# Tuning a minibinder against a DUF6916 domain

The target, a DUF6916 domain-containing protein from Gammaproteobacteria: MIDRIGAEDFENLPDNSLAQRRDSGSVMLEVIEVVRLSAALRSVASFALILRENGARLWESQGIYVYDHPQHGELELFTVPIGSDAHGMRYEINFN

The starting binder, 79 residues long: SEALRELLRRVRELRREVRRLERRYGGSRRFRRVARRVRDALDANEDLLRNGADPEEAIRIVSHNLDRLPRYLRQVIEQ

The predicted pose of the binder on its target:
Amino acid sequence: MIDRIGAEDFENLPDNSLAQRRDSGSVMLEVIEVVRLSAALRSVASFALILRENGARLWESQGIYVYDHPQHGELELFTVPIGSDAHGMRYEINFN
Amino acid sequence: SEALRELLRRVRELRREVRRLERRYGGSRRFRRVARRVRDALDANEDLLRNGADPEEAIRIVSHNLDRLPRYLRQVIEQ
């Protein structure tokens, strides 16, 4: 449950990264963008995270992954691969 | 390309299926949460198909993602 999590919880992470758990161990994903949606569209702010697995040429399947947040602990977040850039594979996570 | 057109067609089909299921199951908070996630995923996949820098990569990624979405919806309905 993503109750009481805001965009600011992802803007000052250690090493600007978030740990995603995988079968082979955790992988650090860099937070490359926090996209705030206009408050005029909703009474509660929503946002998207754009994460990058630096150096990755392949992607992890769309699905739910467990992330370790230094303050909030384990977060189960629906993650969508959105294609690579010059530095690695990017993913999108949307918060309501 | 033909693959691109087919995948865009599949996105449209899945959007219609989500709308149909929302009419039937939209009273469930759990279903509404999953449906929103699926709609967001469909939007992200369509954007990747239309705007991705590497069209062949986009086709591969979206094909894989769309194959998995129907199962995700079904699991929520079956509980």

The binder lays its second and third helices across the target's strands and neighbouring loops. The strands offer a largely nonpolar surface that includes Ile64, Phe78, Pro81, Ile82 and Met89, while the loops contribute Trp59, Ser61, Gln62 and Asn96.

Every structure and binding effect here is predicted by computation, not measured. Each trial makes swaps in the baseline, the best binder so far, and is judged against it.

## Asn65Ile and Arg68Leu

For the Asn65Ile, Arg68Leu variant, we'd expect binding to be far weaker than the baseline's. In helix 3, Asn65 rests against the target's Gln62 and Pro81, with a backbone hydrogen bond to Gln62, and Arg68 leans on Ser61. With both made nonpolar, the binder has no reliable placement. This trial cannot separate the two swaps.

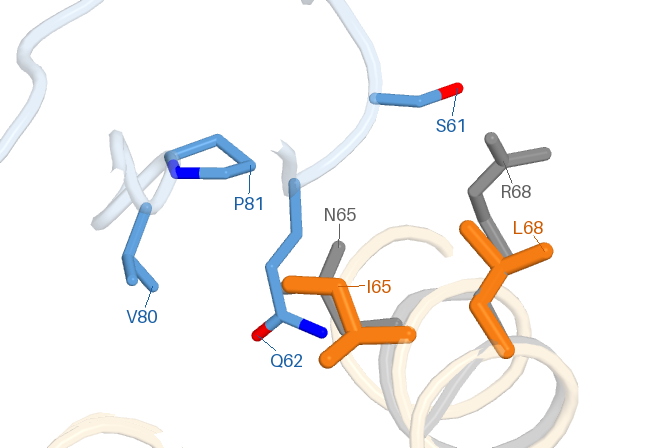
Asn65Ile and Arg68Leu overlaid on the earlier pose, with old side chains gray, new ones orange, and target Ser61, Gln62, Val80 and Pro81 blue. The close-ups each come from a single predicted structure, whose polar contacts are dashed; the description keeps to bonds found in a majority of the models.

## His64Leu and Leu69Lys

What His64Leu and Leu69Lys do together is sharply reduce predicted binding. In helix 3, His64 hydrogen-bonds to the target's Ser61, and Leu69 touches Gln62. The variant docks without confidence; either the lost polar group or the new charge could be responsible.

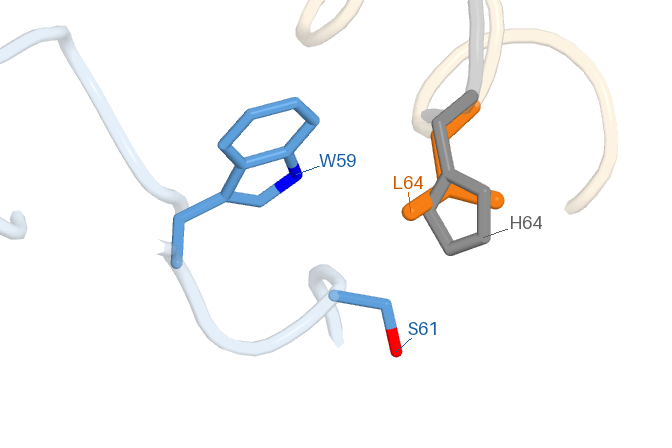
His64Leu beside target Trp59 and Ser61.

## Asn45Arg

Introduced into the binder, Asn45Arg severely compromises computed affinity. Asn45, in helix 2, hydrogen-bonds to the target's Gln62. Arginine can donate hydrogen bonds too, but no dependable complex emerges, perhaps because it is too long for the space.

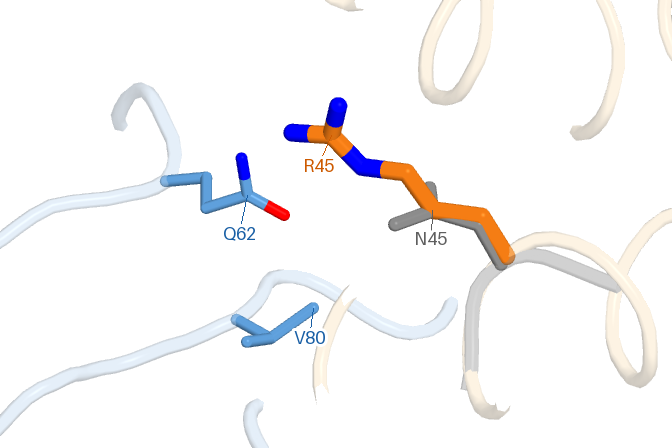
Asn45Arg overlaid on the earlier pose, near target Gln62 and Val80.

## Ile61Lys

Judged against the baseline, Ile61Lys confers greatly diminished binding in the model. Ile61, in helix 3, nestles among the target's Trp59, Pro81 and Met89. Lysine leaves the docking uncertain, plausibly because burying a charge among nonpolar groups is costly.

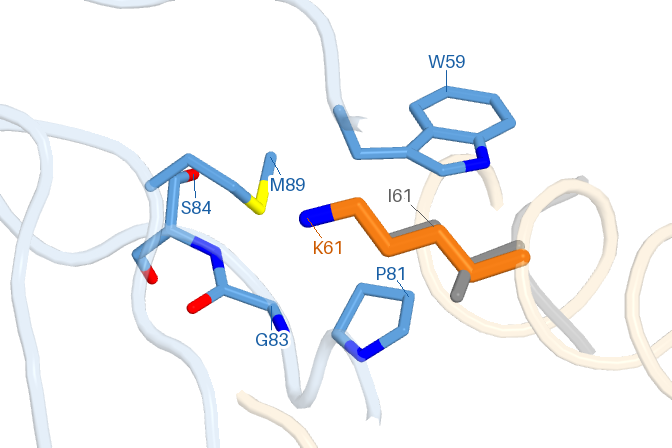
Ile61Lys overlaid on the earlier pose, with target Trp59, Pro81, Gly83, Ser84 and Met89.

## Asn45Gln and Arg68Tyr

With Asn45Gln and Arg68Tyr on the binder, predicted affinity falls steeply. Glutamine lengthens the amide that meets the target's Gln62, while tyrosine puts a ring where arginine touches Ser61. No convincing arrangement results, and neither swap can be blamed alone.

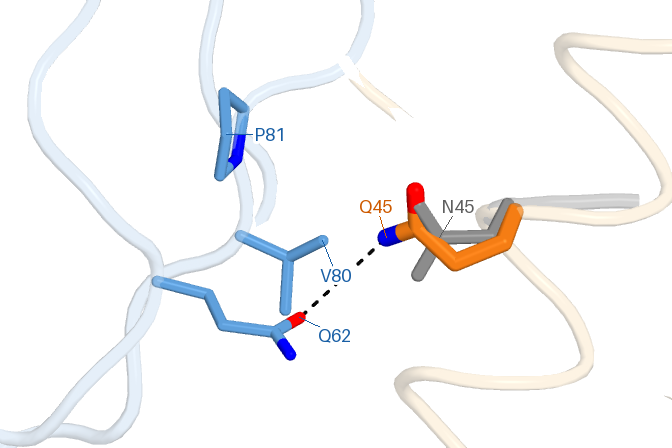
Asn45Gln near target Gln62, Val80 and Pro81.

## Asn65Arg

For Asn65Arg, we'd expect much weaker binding than the baseline's. The variant has no trustworthy fit. Compact asparagine may suit the space by the target's Gln62 and Pro81 better than either arginine or the branched isoleucine tried earlier.

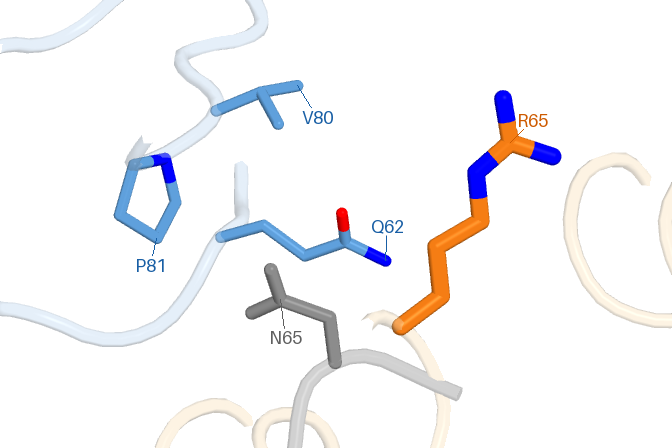
Asn65Arg near target Gln62, Val80 and Pro81.

## Ile61Met

What Ile61Met does is reduce modelled binding, though less drastically than lysine. Methionine keeps the target's Trp59 and Pro81 but trades Met89 for Ile82 and Gly83. The binder's Arg60 also leaves Trp59, and Arg68 leaves Ser61. Shape seems to matter here as well as nonpolar character.

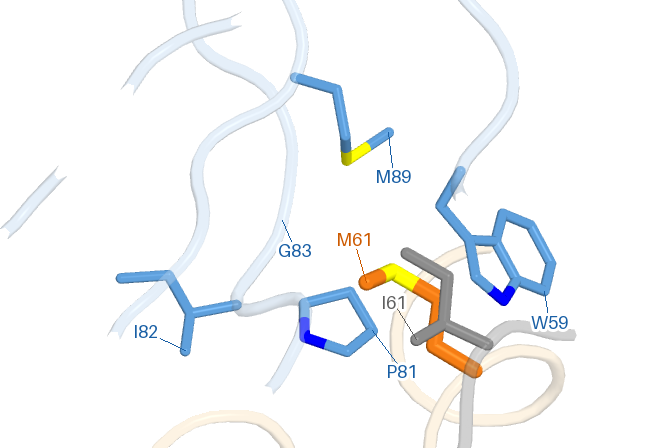
Ile61Met among target Trp59, Pro81, Ile82, Gly83 and Met89.

## Arg37Ala and Ala41Leu

Introduced together, Arg37Ala and Ala41Leu give a badly compromised predicted affinity. Both original residues lie against the target's Phe78, one turn apart on helix 2, and the variant cannot be placed with confidence. Alanine may remove useful contact, or leucine may crowd the ring.

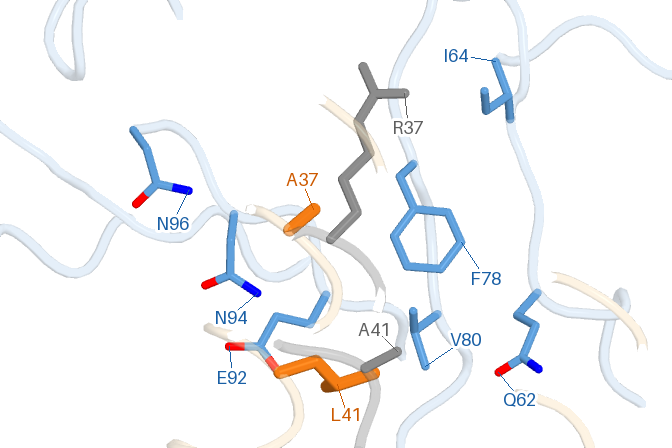
Arg37Ala and Ala41Leu with target Gln62, Ile64, Phe78, Val80, Glu92, Asn94 and Asn96.

## Asp47Arg

Against the baseline, Asp47Arg confers improved computed binding. Asp47, in helix 2, has no lasting contact with the target, whereas arginine forms a salt bridge with its Glu92. Replacing a like charge with a longer, opposite one probably explains the gain. Arg47 joins the baseline.

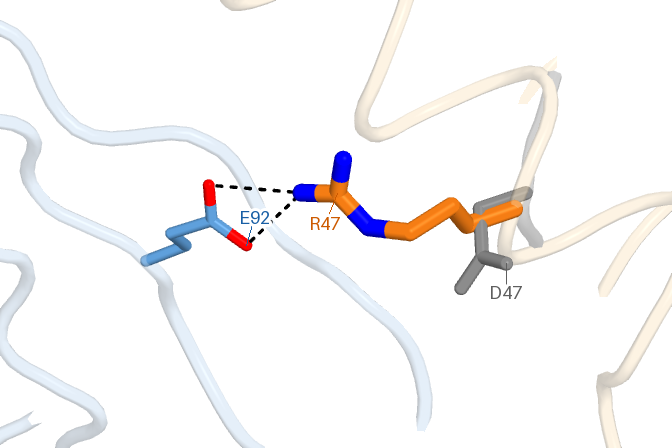
Asp47Arg and target Glu92.

## Arg36Met and Glu57Trp

With Arg36Met and Glu57Trp, expected affinity drops far below the baseline's. Arg36, in helix 2, touches the target's Asn96, and Glu57, in helix 3, hydrogen-bonds to the backbone and side chain of Ser84. Tryptophan cannot mimic that carboxylate, but with both residues changed and no credible docking, the cause stays open.

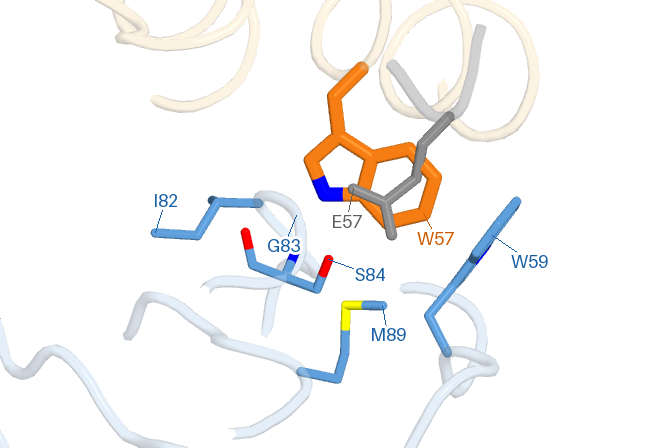
Glu57Trp near target Trp59, Ile82, Gly83, Ser84 and Met89.

## Tyr72Thr

For Tyr72Thr, we'd expect weaker binding than the baseline's. Tyr72, in helix 3, covers the target's Ile64 and Phe78, and threonine, apparently too short, holds neither. The binder's Arg68 and Leu69 also lose Ser61 and Gln62, suggesting that the ring steadies this stretch of helix.

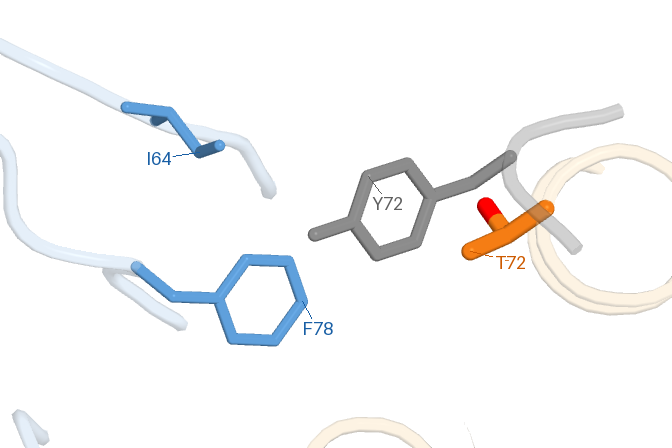
Tyr72Thr opposite target Ile64 and Phe78.

## Glu57Leu

What Glu57Leu does is cut predicted binding heavily. Leucine settles against the target's Trp59 but gives up the hydrogen bonds to Ser84. The new nonpolar contact seems a poor substitute for them.

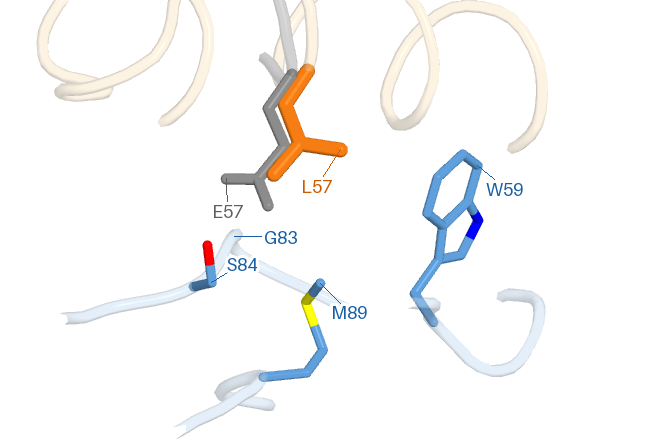
Glu57Leu with target Trp59, Gly83, Ser84 and Met89.

## Glu57Ala

Introduced into the binder, Glu57Ala leaves modelled affinity greatly compromised. Alanine makes no persistent target contact. The binder's Tyr72 gains a hydrogen bond to the backbone of Gln62, but Ile61 loses Met89 and Arg68 loses Ser61. Since small and large replacements both fare badly, the missing bonds to Ser84 are the likely common cause.

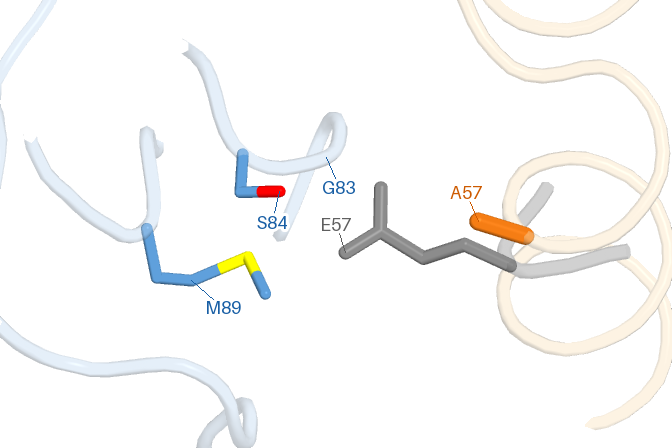
Glu57Ala near target Gly83, Ser84 and Met89.

## Ala44Ile

Judged against the baseline, Ala44Ile confers improved predicted binding. Ala44, in helix 2, only grazes the target's Val80, Ile82 and Glu92. Isoleucine sits snugly against Val80 and Glu92, probably filling spare room, although the binder's Leu69 lets go of Gln62. Ile44 is carried forward with Arg47.

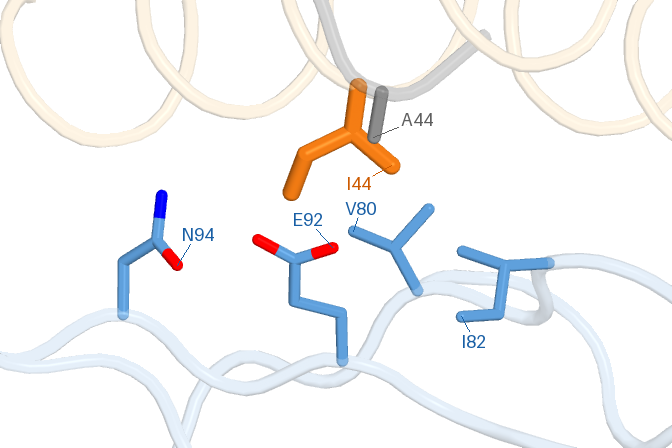
Ala44Ile with target Val80, Ile82, Glu92 and Asn94.

## Arg37Asn and Val76Gly

With Arg37Asn and Val76Gly, computed affinity increases over the baseline. Asn37 touches the target's Phe78 as arginine did, and binder position 76, in helix 3, has no regular target contact before or after. Elsewhere, the binder's Asn65 gains a hydrogen bond to the backbone of Pro81. The swapped residues' own contacts don't explain the gain, and neither earns separate credit. Both enter the baseline.

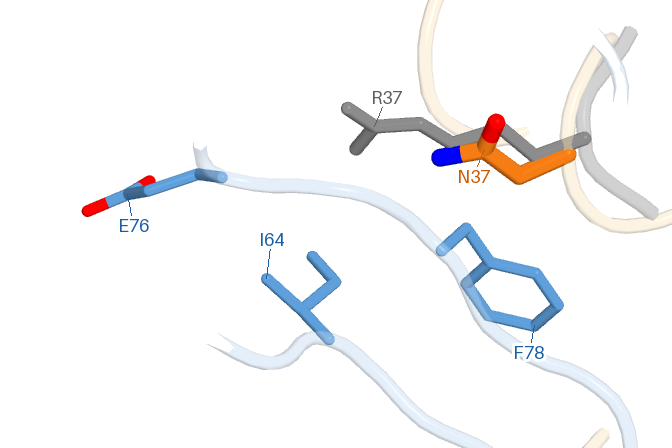
Arg37Asn near target Ile64, Glu76 and Phe78.

## Asn65Arg on the updated baseline

For Asn65Arg in this setting, we'd again expect far weaker binding. Asn65 now bonds to the target's Pro81 backbone as well as to Gln62, and arginine once more leaves the placement unresolved. The intervening swaps have apparently made no room for it.

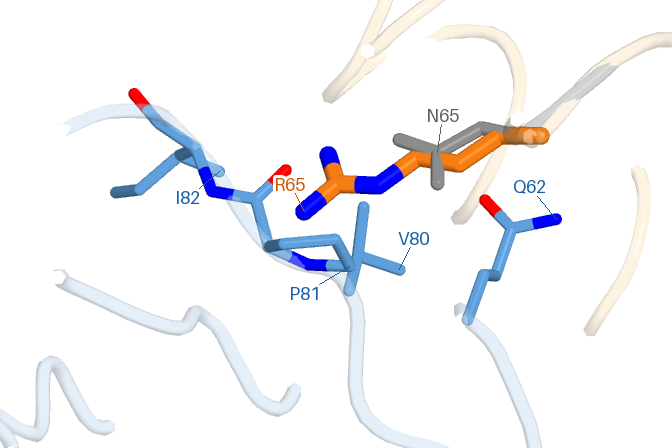
Asn65Arg overlaid on the earlier pose, with target Gln62, Val80, Pro81 and Ile82.

## Asn37Gln

What Asn37Gln does, basically, is leave predicted binding as it was. Both amides rest on the target's Phe78, so a little extra length seems tolerated. The baseline keeps Asn37.

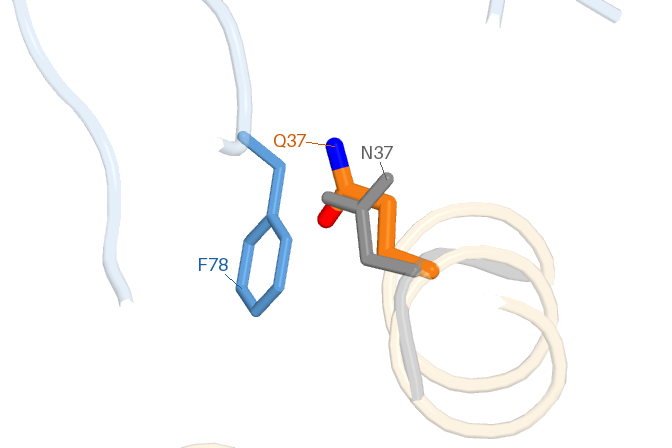
Asn37Gln beside target Phe78.

## Arg68Leu

Introduced alone, Arg68Leu gives a modelled affinity that is roughly conserved. Leucine touches the target's Gln62 in place of Ser61, and the binder's Asn65 loses its hydrogen bond to Pro81. This points to Asn65Ile as the likelier problem in the first trial, although the baseline has since changed. Arg68 stays.

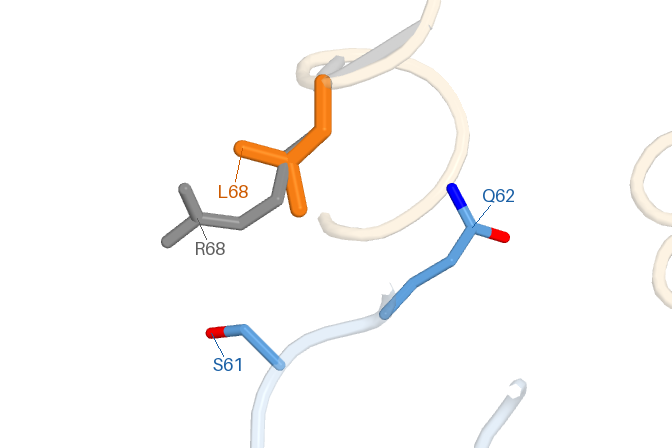
Arg68Leu with target Ser61 and Gln62.

## The resulting design

The best design overall: SEALRELLRRVRELRREVRRLERRYGGSRRFRRVARNVRDALDINERLLRNGADPEEAIRIVSHNLDRLPRYLRQGIEQ

It carries Arg37Asn, Ala44Ile, Asp47Arg and Val76Gly. Its interface is modelled with confidence, and it is predicted to bind far better than the starting binder.

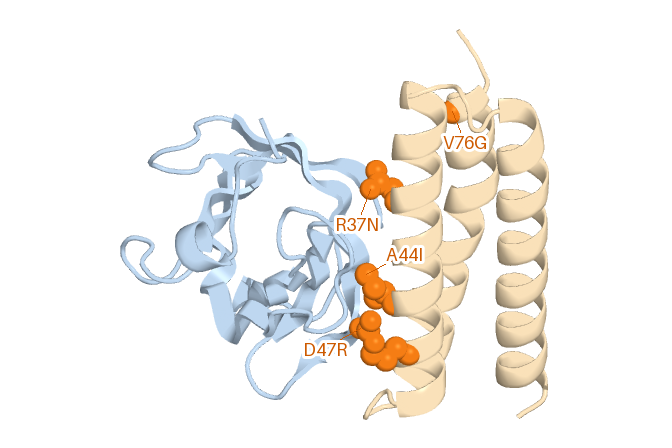
The whole final complex, with the target pale blue, the binder pale orange, and side chains that differ from the start as orange spheres.

## What this target wants from a binder

The predictions favor fitted nonpolar side chains over the target's hydrophobic surface. These are a branched Ile61 among Trp59, Pro81 and Met89, an Ile44 against Val80, and a large ring such as Tyr72 over Ile64 and Phe78.

They also favor specific polar partners: Glu57 for the target's Ser84, a positive Arg47 for Glu92, and short amides at binder positions 45 and 65 around Gln62 and Pro81. Position 37 accepts either asparagine or glutamine, and position 68 either arginine or leucine.

The changes they disfavor are lysine or methionine at binder position 61, arginine at 45 or 65, shrinking Tyr72, and trading Glu57 for a nonpolar residue. Swaps at 36, 41, 64 and 69 appear only in unfavorable pairs, so their individual effects remain unknown.